# Editing a nanobody against Protein DPCD

The target is Protein DPCD from Cacopsylla melanoneura: MTLSSDWLSLLEKAEKAAILEDDVTLKVHYKFEDGREMAEEYDVRTKQLTRRAWRNKSNIHKDPNHWETELGEEIPSSTANVFTSMMRESSNSPYVIKKMEKEFIEWRIRNLSYALDNYMLDFNEEDNLKISTKNKKYYKVLPLLELHRLNLKPDKKLLSYKHEFNSLIIRYRKPTELIRMESKVYEMVRGLKMVNNKQDLPCKPS

The starting nanobody, numbered sequentially like the target, is: DVQLQASGGGSVQAGGSLRLSCVASQNISDLALIGWYRQVPGSQRERVALIFSENGLYAGSVEGRFTISRDNAKNSIYLQMNNLKPEDSAVYYCRALANGFYWGQGTQVTVSS

This is the structural model for those sequences.
């Protein structure tokens, strides 16, 4: 867990490398003082973070190419990744995709077919989003990392959800503090010196 | 949108120099990126050089020979092309990214041996 008093200050202190791919994807690699690494992707058209993943120094010996996804589609870590993805779809097991929108944090829980009134959404004692069902067949805790990094308490008035096509779609409206922090981070990464060749980038998160 | 007017093309002998100019209809500091692309007949357009924030990014084939620059007061970017080679002959296009991609008119560069 990052113990920095300020998320922006932690990112500013990290060793960073950046590349602009295909004129639209800004990829940024961070190496922190504690040896953890983070990889981010931004869409320069929308200025939105589209992917973030982590690699801890404690896992490097086991699988140096393994990245734990925080946001976006999961990054394949092995040759079995295609089979794992196919099995998830064919088994009808629920799974979560987290996506950043301009004004919302969105989670989409696929393969979740219960009617809307079955879902109960609340915040737990750790200020994370809890999803459960009245039939007791589904339970999930979704971390509110963006709020925790800013020391913000969740507000149920900012939470909304709907059910469409076998998916529960959950949105949390970004408070102004989060939108401002995201803008400051984007201006920082946009200003980085870019490499001309992705093979020079220290991180290859996919 | 963004309207782009490119100029400065022409004919030159190998080893010579040319300077391309592109004037944008809006403040170029508000664009996500802006730069130069080129196309040889029968090929797709390819990146030559672009400006992203304070970075000039170049195709490997032109690095060290071409320099992209900007003048925000004139809403213009420039491509200084030195030590030109016959394989640099192409139609050169200015391109900007704002809410979408916008292309200028092409300007022909011809390098004779």
């Amino acid at each position: 867990m990052t113990l920095s008093s300020d998320w922006l200050s932690l990112l500013e202190k990290a060793e960073k490398a950046a590349i602009l791919e295909d004129d639209v994807t800004l990829k940024v690699h961070y190496k922190f003082e504690d040896g953890r690494e983070m990889a981010e992707e931004y869409d320069v058209r929308t200025k939105q973070l589209t992917r973030r993943a982590w690699r801890n120094k404690s896992n490097i010996h086991k699988d140096p190419n393994h990245w734990e996804t925080e946001l976006g589609e999961e990054i394949p870590s092995s040759t079995a990744n295609v089979f794992t993805s196919m099995m998830r779809e064919s088994s009808n097991s629920p799974y979560v995709i987290k996506k950043m929108e301009k004004e919302f944090i969105e989670w989409r829980i696929r393969n979740l077919s219960y009617a809307l009134d079955n879902y109960m959404l609340d915040f737990n004692e750790e200020d994370n989003l809890k999803i459960s069902t009245k039939n007791k067949k589904y339970y999930k805790v979704l971390p509110l990392l963006e709020l925790h990094r800013l020391n913000l308490k969740p507000d149920k008035k900012l939470l909304s959800y709907k059910h469409e096509f076998n998916s529960l779609i959950i949105r949390y409206r970004k408070p102004t503090e989060l939108i401002r922090m995201e803008s400051k981070v984007y201006e920082m990464v946009r200003g980085l010196k870019m490499v001309n060749n992705k093979q020079d980038l220290p991180c290859k998160p996919s | 949108d963004v309207q782009l007017q490119a100029s400065g093309g022409g004919s030159v002998q190998a080893g010579g120099s040319l300077r391309l100019s592109c004037v944008a209809s809006q403040n170029i500091s508000d664009l996500a990126l802006i730069g130069w692309y080129r196309q040889v007949p029968g090929s797709q357009r390819e990146r030559v050089a672009l400006i992203f924030s304070e970075n000039g990014l170049y195709a490997g084939s032109v690095e060290g020979r071409f320099t992209i620059s900007r003048d925000n007061a004139k809403n213009s970017i420039y491509l200084q092309m030195n030590n030109l080679k016959p394989e640099d002959s192409a139609v050169y296009y200015c391109r900007a990214l704002a809410n979408g991609f916008y292309w200028g008119q092409g300007t022909q560069v011809t390098v004779s041996s």

Every structure and outcome here is a prediction, and none rests on binding measurements.

## Round 1: Position 95

The binder's R95, in CDR3, forms a salt bridge with the target's loop residue D23. What follows from R to T at position 95?

The edit is computed to be strongly unfavorable, and the variant has no reliable placement on the target. Threonine is short and uncharged, so losing the ion pair is the likely cause. The starting design remains the running best.

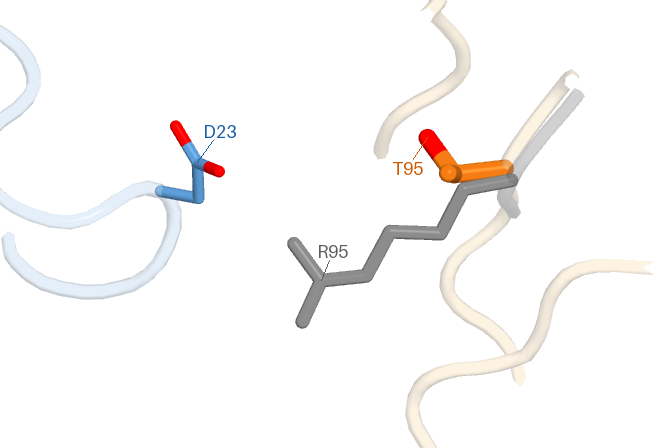
R to T at position 95 near target D23, overlaid on the earlier pose, with the old side chain gray, the new one orange and target residues blue. Dashes in these pictures mark polar contacts in a single prediction; some don't hold up in repeat predictions, and the text doesn't count them.

## Round 2: Positions 55 and 56

In the binder's CDR2, N55 hydrogen-bonds to the backbone of target L192 and M194 and rests against K193 and M194, while G56 grazes target N196. How do N to V at position 55 and G to T at position 56 fare together?

The pair is computed to be very unfavorable and is dropped. No dependable binding mode emerges. Valine's side chain cannot make asparagine's hydrogen bonds, though the threonine may share the blame.

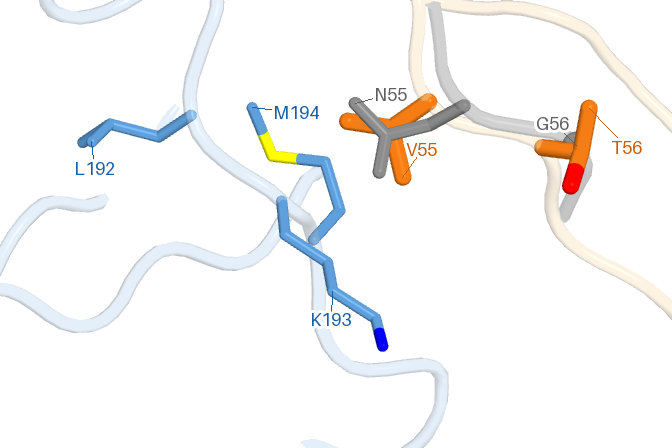
N to V at position 55 and G to T at position 56, overlaid on the earlier pose, with target L192, K193 and M194.

## Round 3: Positions 50 and 55

The binder's L50, in CDR2, brushes target L20 and D23, and its N55 bonds to the target backbone. What do L to I at position 50 and N to I at position 55 do?

This combination is computed to be sharply unfavorable and is discarded. Its placement is uncertain. Isoleucine at 55 lacks the amide that holds the target loop, a plausible cause, but the edits cannot be separated.

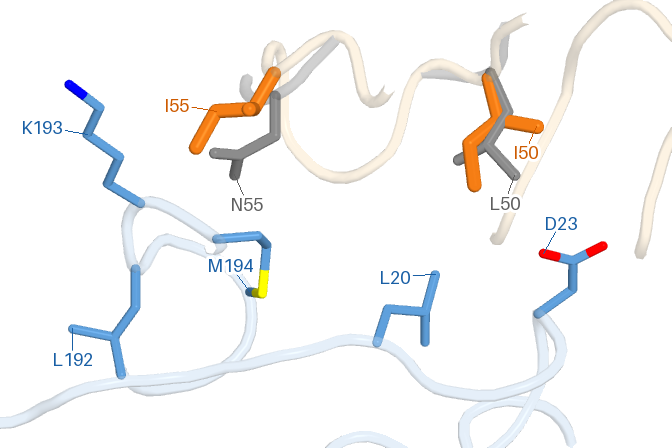
L to I at position 50 and N to I at position 55, overlaid on the earlier pose, with target L20, D23 and L192 to M194.

## Round 4: Positions 31 and 57

The binder's L31, in CDR1, skims R190 on a target helix, and its CDR2 residue L57 lies against target L20 and M194. What comes of L to M at position 31 with L to G at position 57?

The result is computed to be heavily unfavorable, so neither is kept. The model finds no convincing complex. Glycine removes a hydrophobic contact and loosens the backbone, making it the likelier culprit, although it is not tested alone.

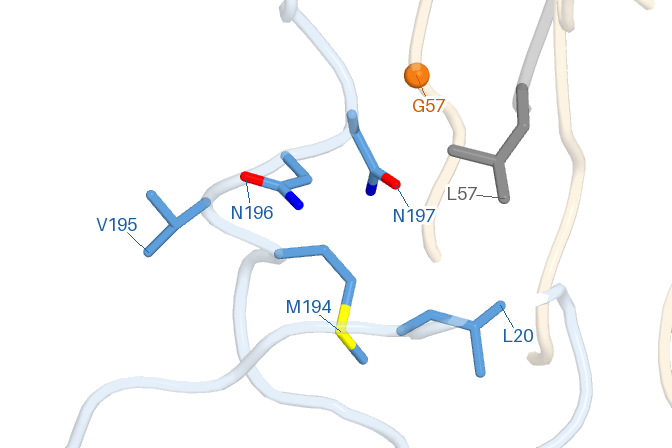
L to G at position 57, with target L20 and M194 to N197.

## Round 5: Position 50

The binder's L50 has only marginal contact with target L20 and D23. What is the effect of L to Y at position 50?

Tyrosine is computed to be strongly unfavorable and is set aside. The binder has no well-defined position on the target. A large, rigid ring may crowd the region around D23, so light contact need not mean spare room.

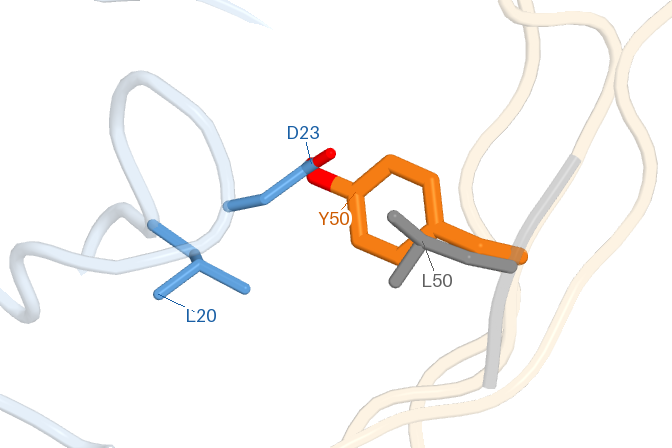
L to Y at position 50, with target L20 and D23.

## Round 6: Positions 53 and 55

The binder's S53, in CDR2, sits against target R190 and hydrogen-bonds to its backbone, while N55 holds the adjoining target loop. How does the design respond to S to E at position 53 and N to W at position 55?

Together they are computed to be highly unfavorable, and both are dropped. No trustworthy arrangement is found. Glutamate could in principle pair with arginine, but both edits add bulk where small polar residues meet the target backbone, and either could disturb that fit.

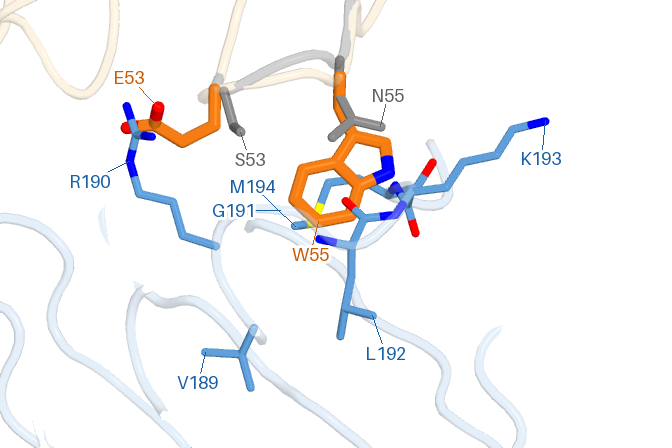
S to E at position 53 and N to W at position 55, overlaid on the earlier pose, with target V189 to M194.

## Round 7: Position 57

The binder's L57 contacts the target's strand residue L20 and loop residue M194. What happens with L to N at position 57?

This edit is computed to be very unfavorable, and leucine stays. The variant cannot be placed with confidence. Asparagine resembles leucine in shape but is polar, which suggests that these greasy neighbors need a hydrophobic partner.

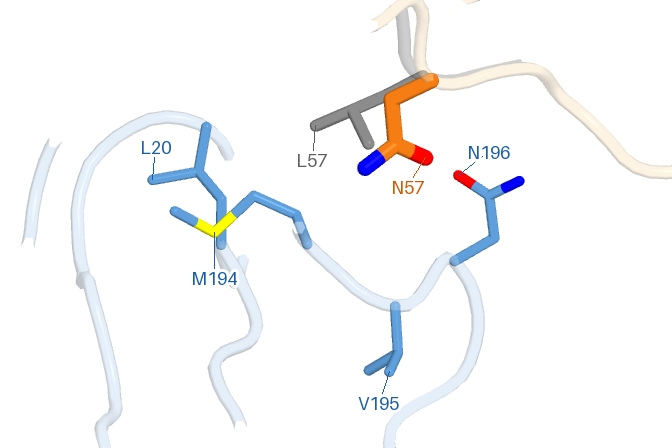
L to N at position 57, overlaid on the earlier pose, with target L20 and M194 to N196.

## Round 8: Position 58

The binder's Y58, in CDR2, hydrogen-bonds through its backbone to target N196. What does Y to A at position 58 do?

Alanine is computed to be severely unfavorable and is not kept. The modelled complex is unreliable. The contacts do not explain this, since alanine has the same backbone; perhaps the ring supports the nanobody's own structure.

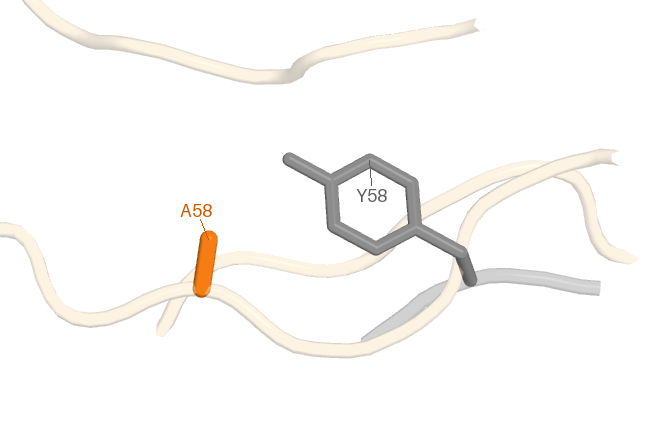
Y to A at position 58, overlaid on the earlier pose, with no target residue close enough to draw.

## Round 9: Position 33

The binder's L33, in CDR1, lightly touches target L20 and D23. Where does L to I at position 33 lead?

The swap is computed to be roughly neutral, so the starting design remains the running best. I33 nestles against target L20, D23 and V44, but the binder's F101 loses contact with target V24. The gain and loss may cancel.

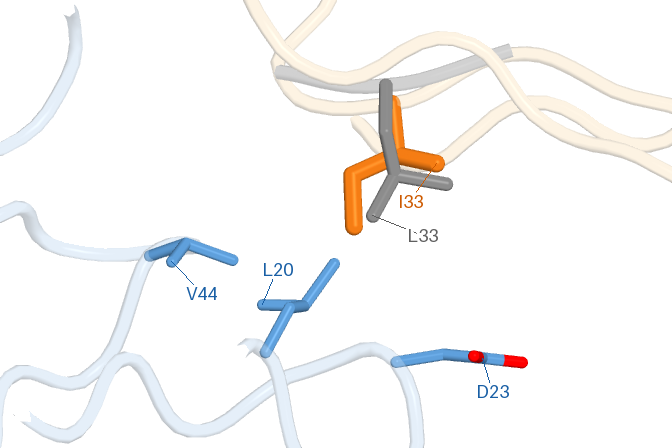
L to I at position 33, with target L20, D23 and V44.

## Round 10: Positions 52 and 95

The binder's F52, in CDR2, fits among target L20, L26, V44, R190 and M194, and its R95 pairs with target D23. What results from F to Q at position 52 and R to K at position 95?

The double edit is computed to be strongly unfavorable and is abandoned. No clear binding mode remains. Glutamine brings a polar amide to a largely hydrophobic site, while lysine keeps the charge but lacks arginine's hydrogen-bonding geometry. Either could be responsible.

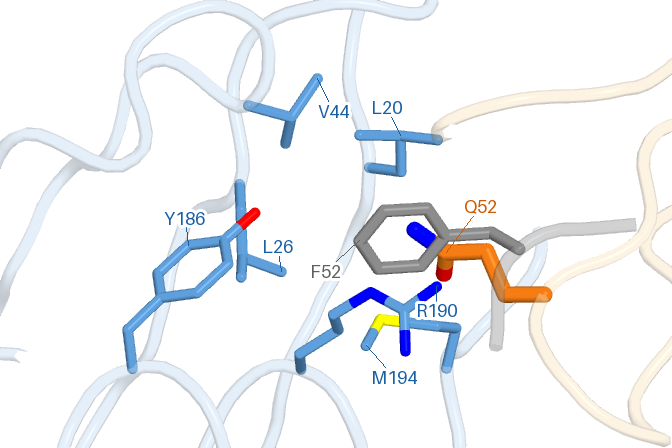
F to Q at position 52, overlaid on the earlier pose, with target L20, L26, V44, Y186, R190 and M194.

## Round 11: Position 57

The binder's L57 leans on target L20 and M194. How does L to S at position 57 fare?

Serine is computed to be deeply unfavorable, leaving the running best unchanged. The binder's placement is doubtful. Small and polar, serine probably cannot cover the hydrophobic surface that leucine reaches.

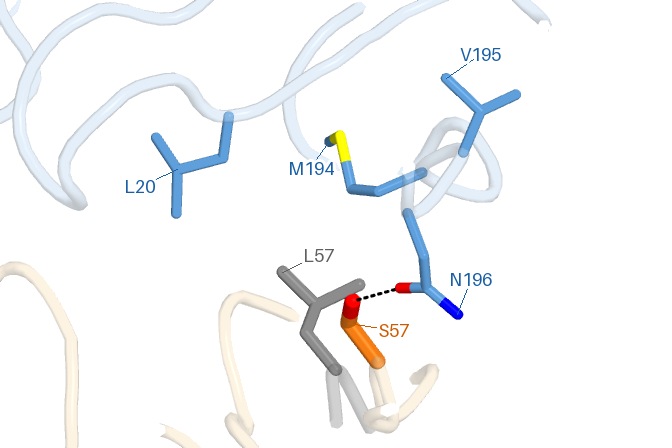
L to S at position 57, with target L20 and M194 to N196.

## Round 12: Positions 52 and 97

The binder's F52 occupies the hydrophobic site around target L20 and L26, and its CDR3 residue L97 rests on target R45. What follows from F to Y at position 52 and L to Y at position 97?

The two tyrosines are computed to be very unfavorable and are discarded. The model settles on no credible complex. An added hydroxyl at 52 may be buried without a partner, or the ring at 97 may be too bulky.

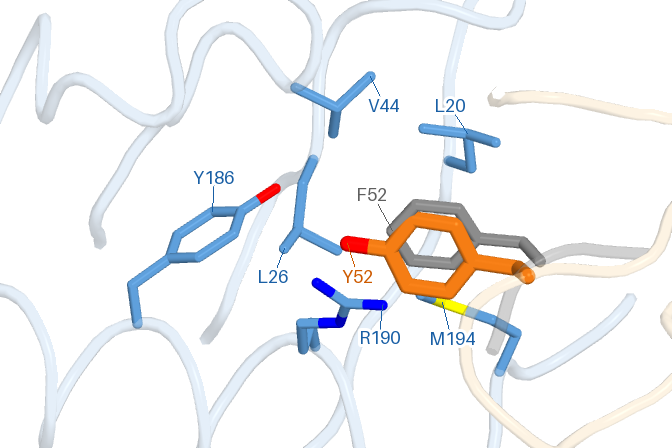
F to Y at position 52, with target L20, L26, V44, Y186, R190 and M194.

## Round 13: Position 56

The binder's G56 grazes target N196. What is the effect of G to S at position 56?

The edit is computed to be favorable, and this variant becomes the running best. S56 still only grazes N196, so the contacts do not explain the gain. Serine allows fewer backbone conformations than glycine and may steady CDR2.

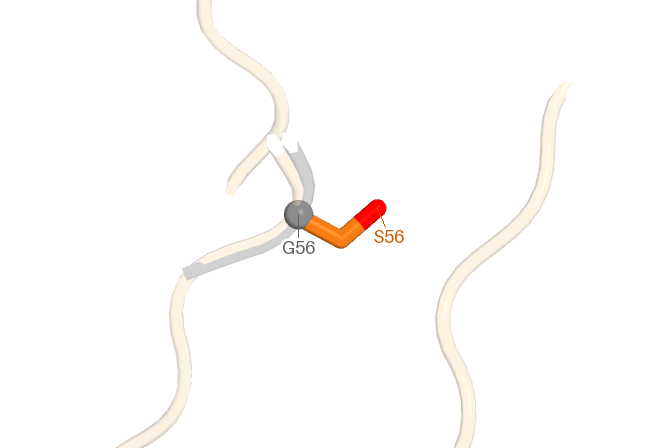
G to S at position 56, with no target residue close enough to draw.

## Round 14: Position 57

In the running best, which now carries S56, the binder's L57 lies against target L20. What comes of L to V at position 57?

Against that design, valine is computed to be strongly unfavorable and is dropped. V57 loses L20 and merely brushes target N196. Taken with asparagine and serine, this suggests that the position needs both leucine's reach and its hydrophobicity.

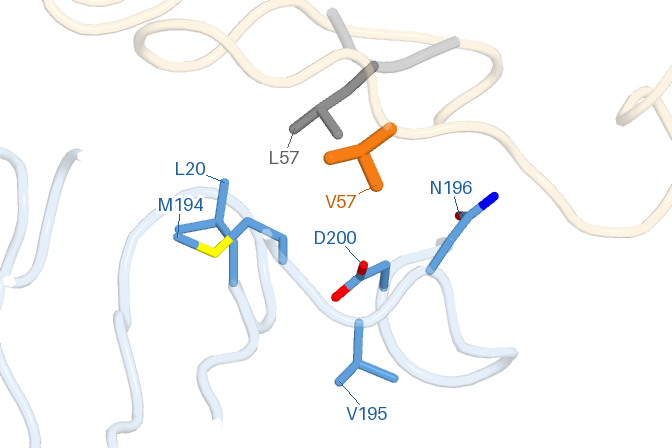
L to V at position 57, with target L20, M194 to N196 and D200.

## Round 15: Positions 54 and 98

The binder's E54, in CDR2, and A98, in CDR3, make no lasting target contact. What do E to T at position 54 and A to K at position 98 do?

The pair is computed to be about neutral and is not carried forward. T54 skims target G191 and K98 skims target R45, contacts probably too slight to matter.

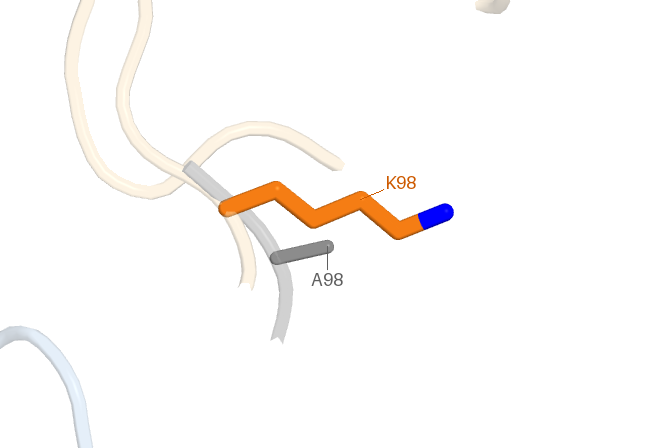
A to K at position 98, with no target residue close enough to draw.

## Round 16: Position 98

The binder's A98 has no persistent partner on the target. How does A to K at position 98 fare alone?

It is computed to make little difference, and the running best stands. K98 also finds no steady partner, so its charge probably stays in solvent.

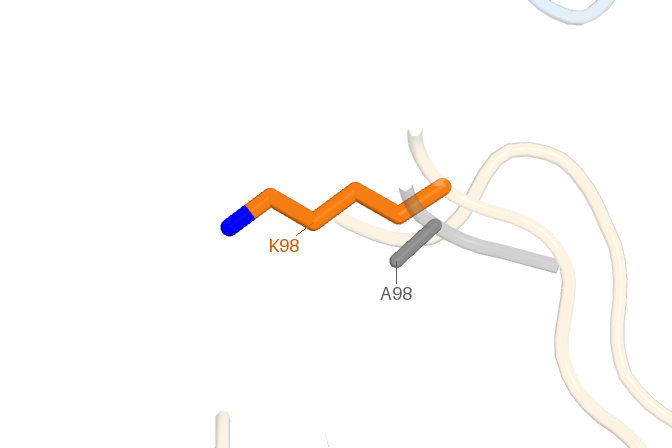
A to K at position 98, with no target residue near enough to show.

## Round 17: Positions 31 and 53

The binder's L31 brushes target R190, while its S53 rests on R190 and bonds to its backbone. What happens with L to V at position 31 and S to N at position 53?

These edits are computed to be sharply unfavorable, and neither is kept. N53 preserves serine's contacts, while V31 has no steady ones. Elsewhere, binder Y37 gains packing against target D23 and binder F101 against target R45, but binder L57 loses target L20. That loss echoes round 14 and may matter, though it cannot be traced to either edit.

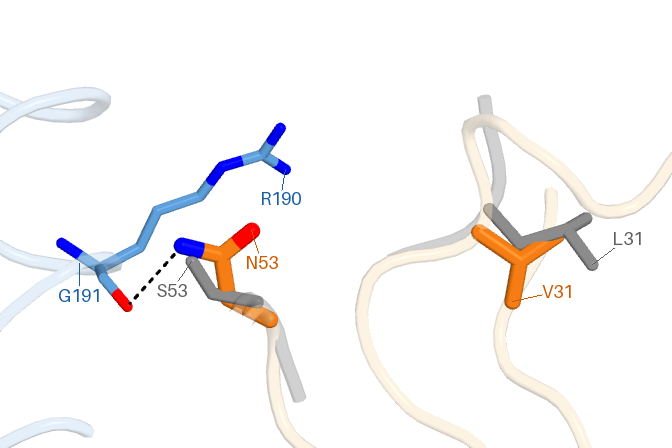
L to V at position 31 and S to N at position 53, with target R190 and G191.

## Round 18: Positions 32 and 33

In the running best, the binder's CDR1 residue A32 lightly touches target V44 and R190, and its L33 presses against target D23. What results from A to D at position 32 and L to H at position 33?

The pair is computed to be favorable and becomes the running best. D32 lies against target R190 and forms a salt bridge with it, while H33 hydrogen-bonds to the backbone of target D23. Binder L50 also settles against D23, and binder F101 against target R45. The new polar pairings probably help, but neither edit can be credited alone.

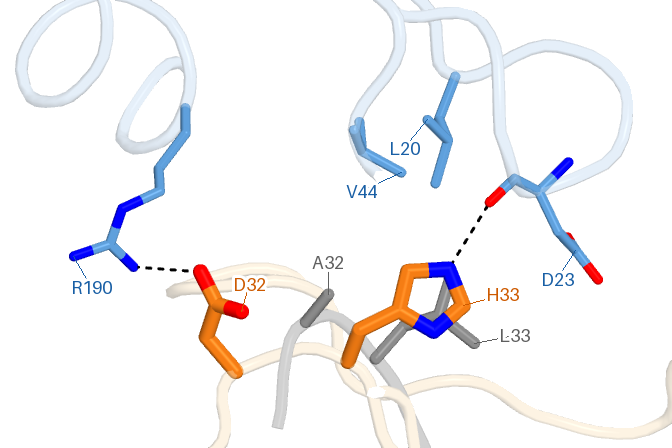
A to D at position 32 and L to H at position 33, with target L20, D23, V44 and R190.

## The resulting design

The overall best carries A to D at position 32, L to H at position 33 and G to S at position 56: DVQLQASGGGSVQAGGSLRLSCVASQNISDLDHIGWYRQVPGSQRERVALIFSENSLYAGSVEGRFTISRDNAKNSIYLQMNNLKPEDSAVYYCRALANGFYWGQGTQVTVSS

It is computed to be far more favorable than the start, with moderate confidence in the predicted interface.

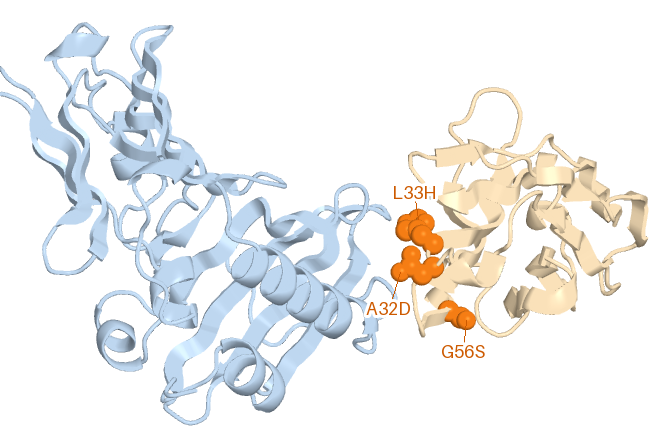
The whole final complex, with the target pale blue, the binder pale orange and the side chains that differ from the start as orange spheres.

## What this target wants

The predictions favor positive and polar binder residues around target D23: R47 and R95 for salt bridges, Y37 and H33 for hydrogen bonds. At target R190 they favor the binder's acidic D32, tested only with H33, and the small, hydrogen-bonding S53. The binder's N55 supplies an amide for the backbone of target L192 and M194, with serine preferred to glycine next door at 56.

The modelled hydrophobic contacts center on binder F52, among target L20, L26, V44 and M194, and binder L57, which reaches L20. Binder L97 and F101 cover target V24, V44 and R45.

The predictions argue against shorter or polar residues at binder position 57, tyrosine at 50, alanine at 58 and threonine at 95. Replacing binder F52, S53 or N55 also looks risky, though each was changed only alongside another edit.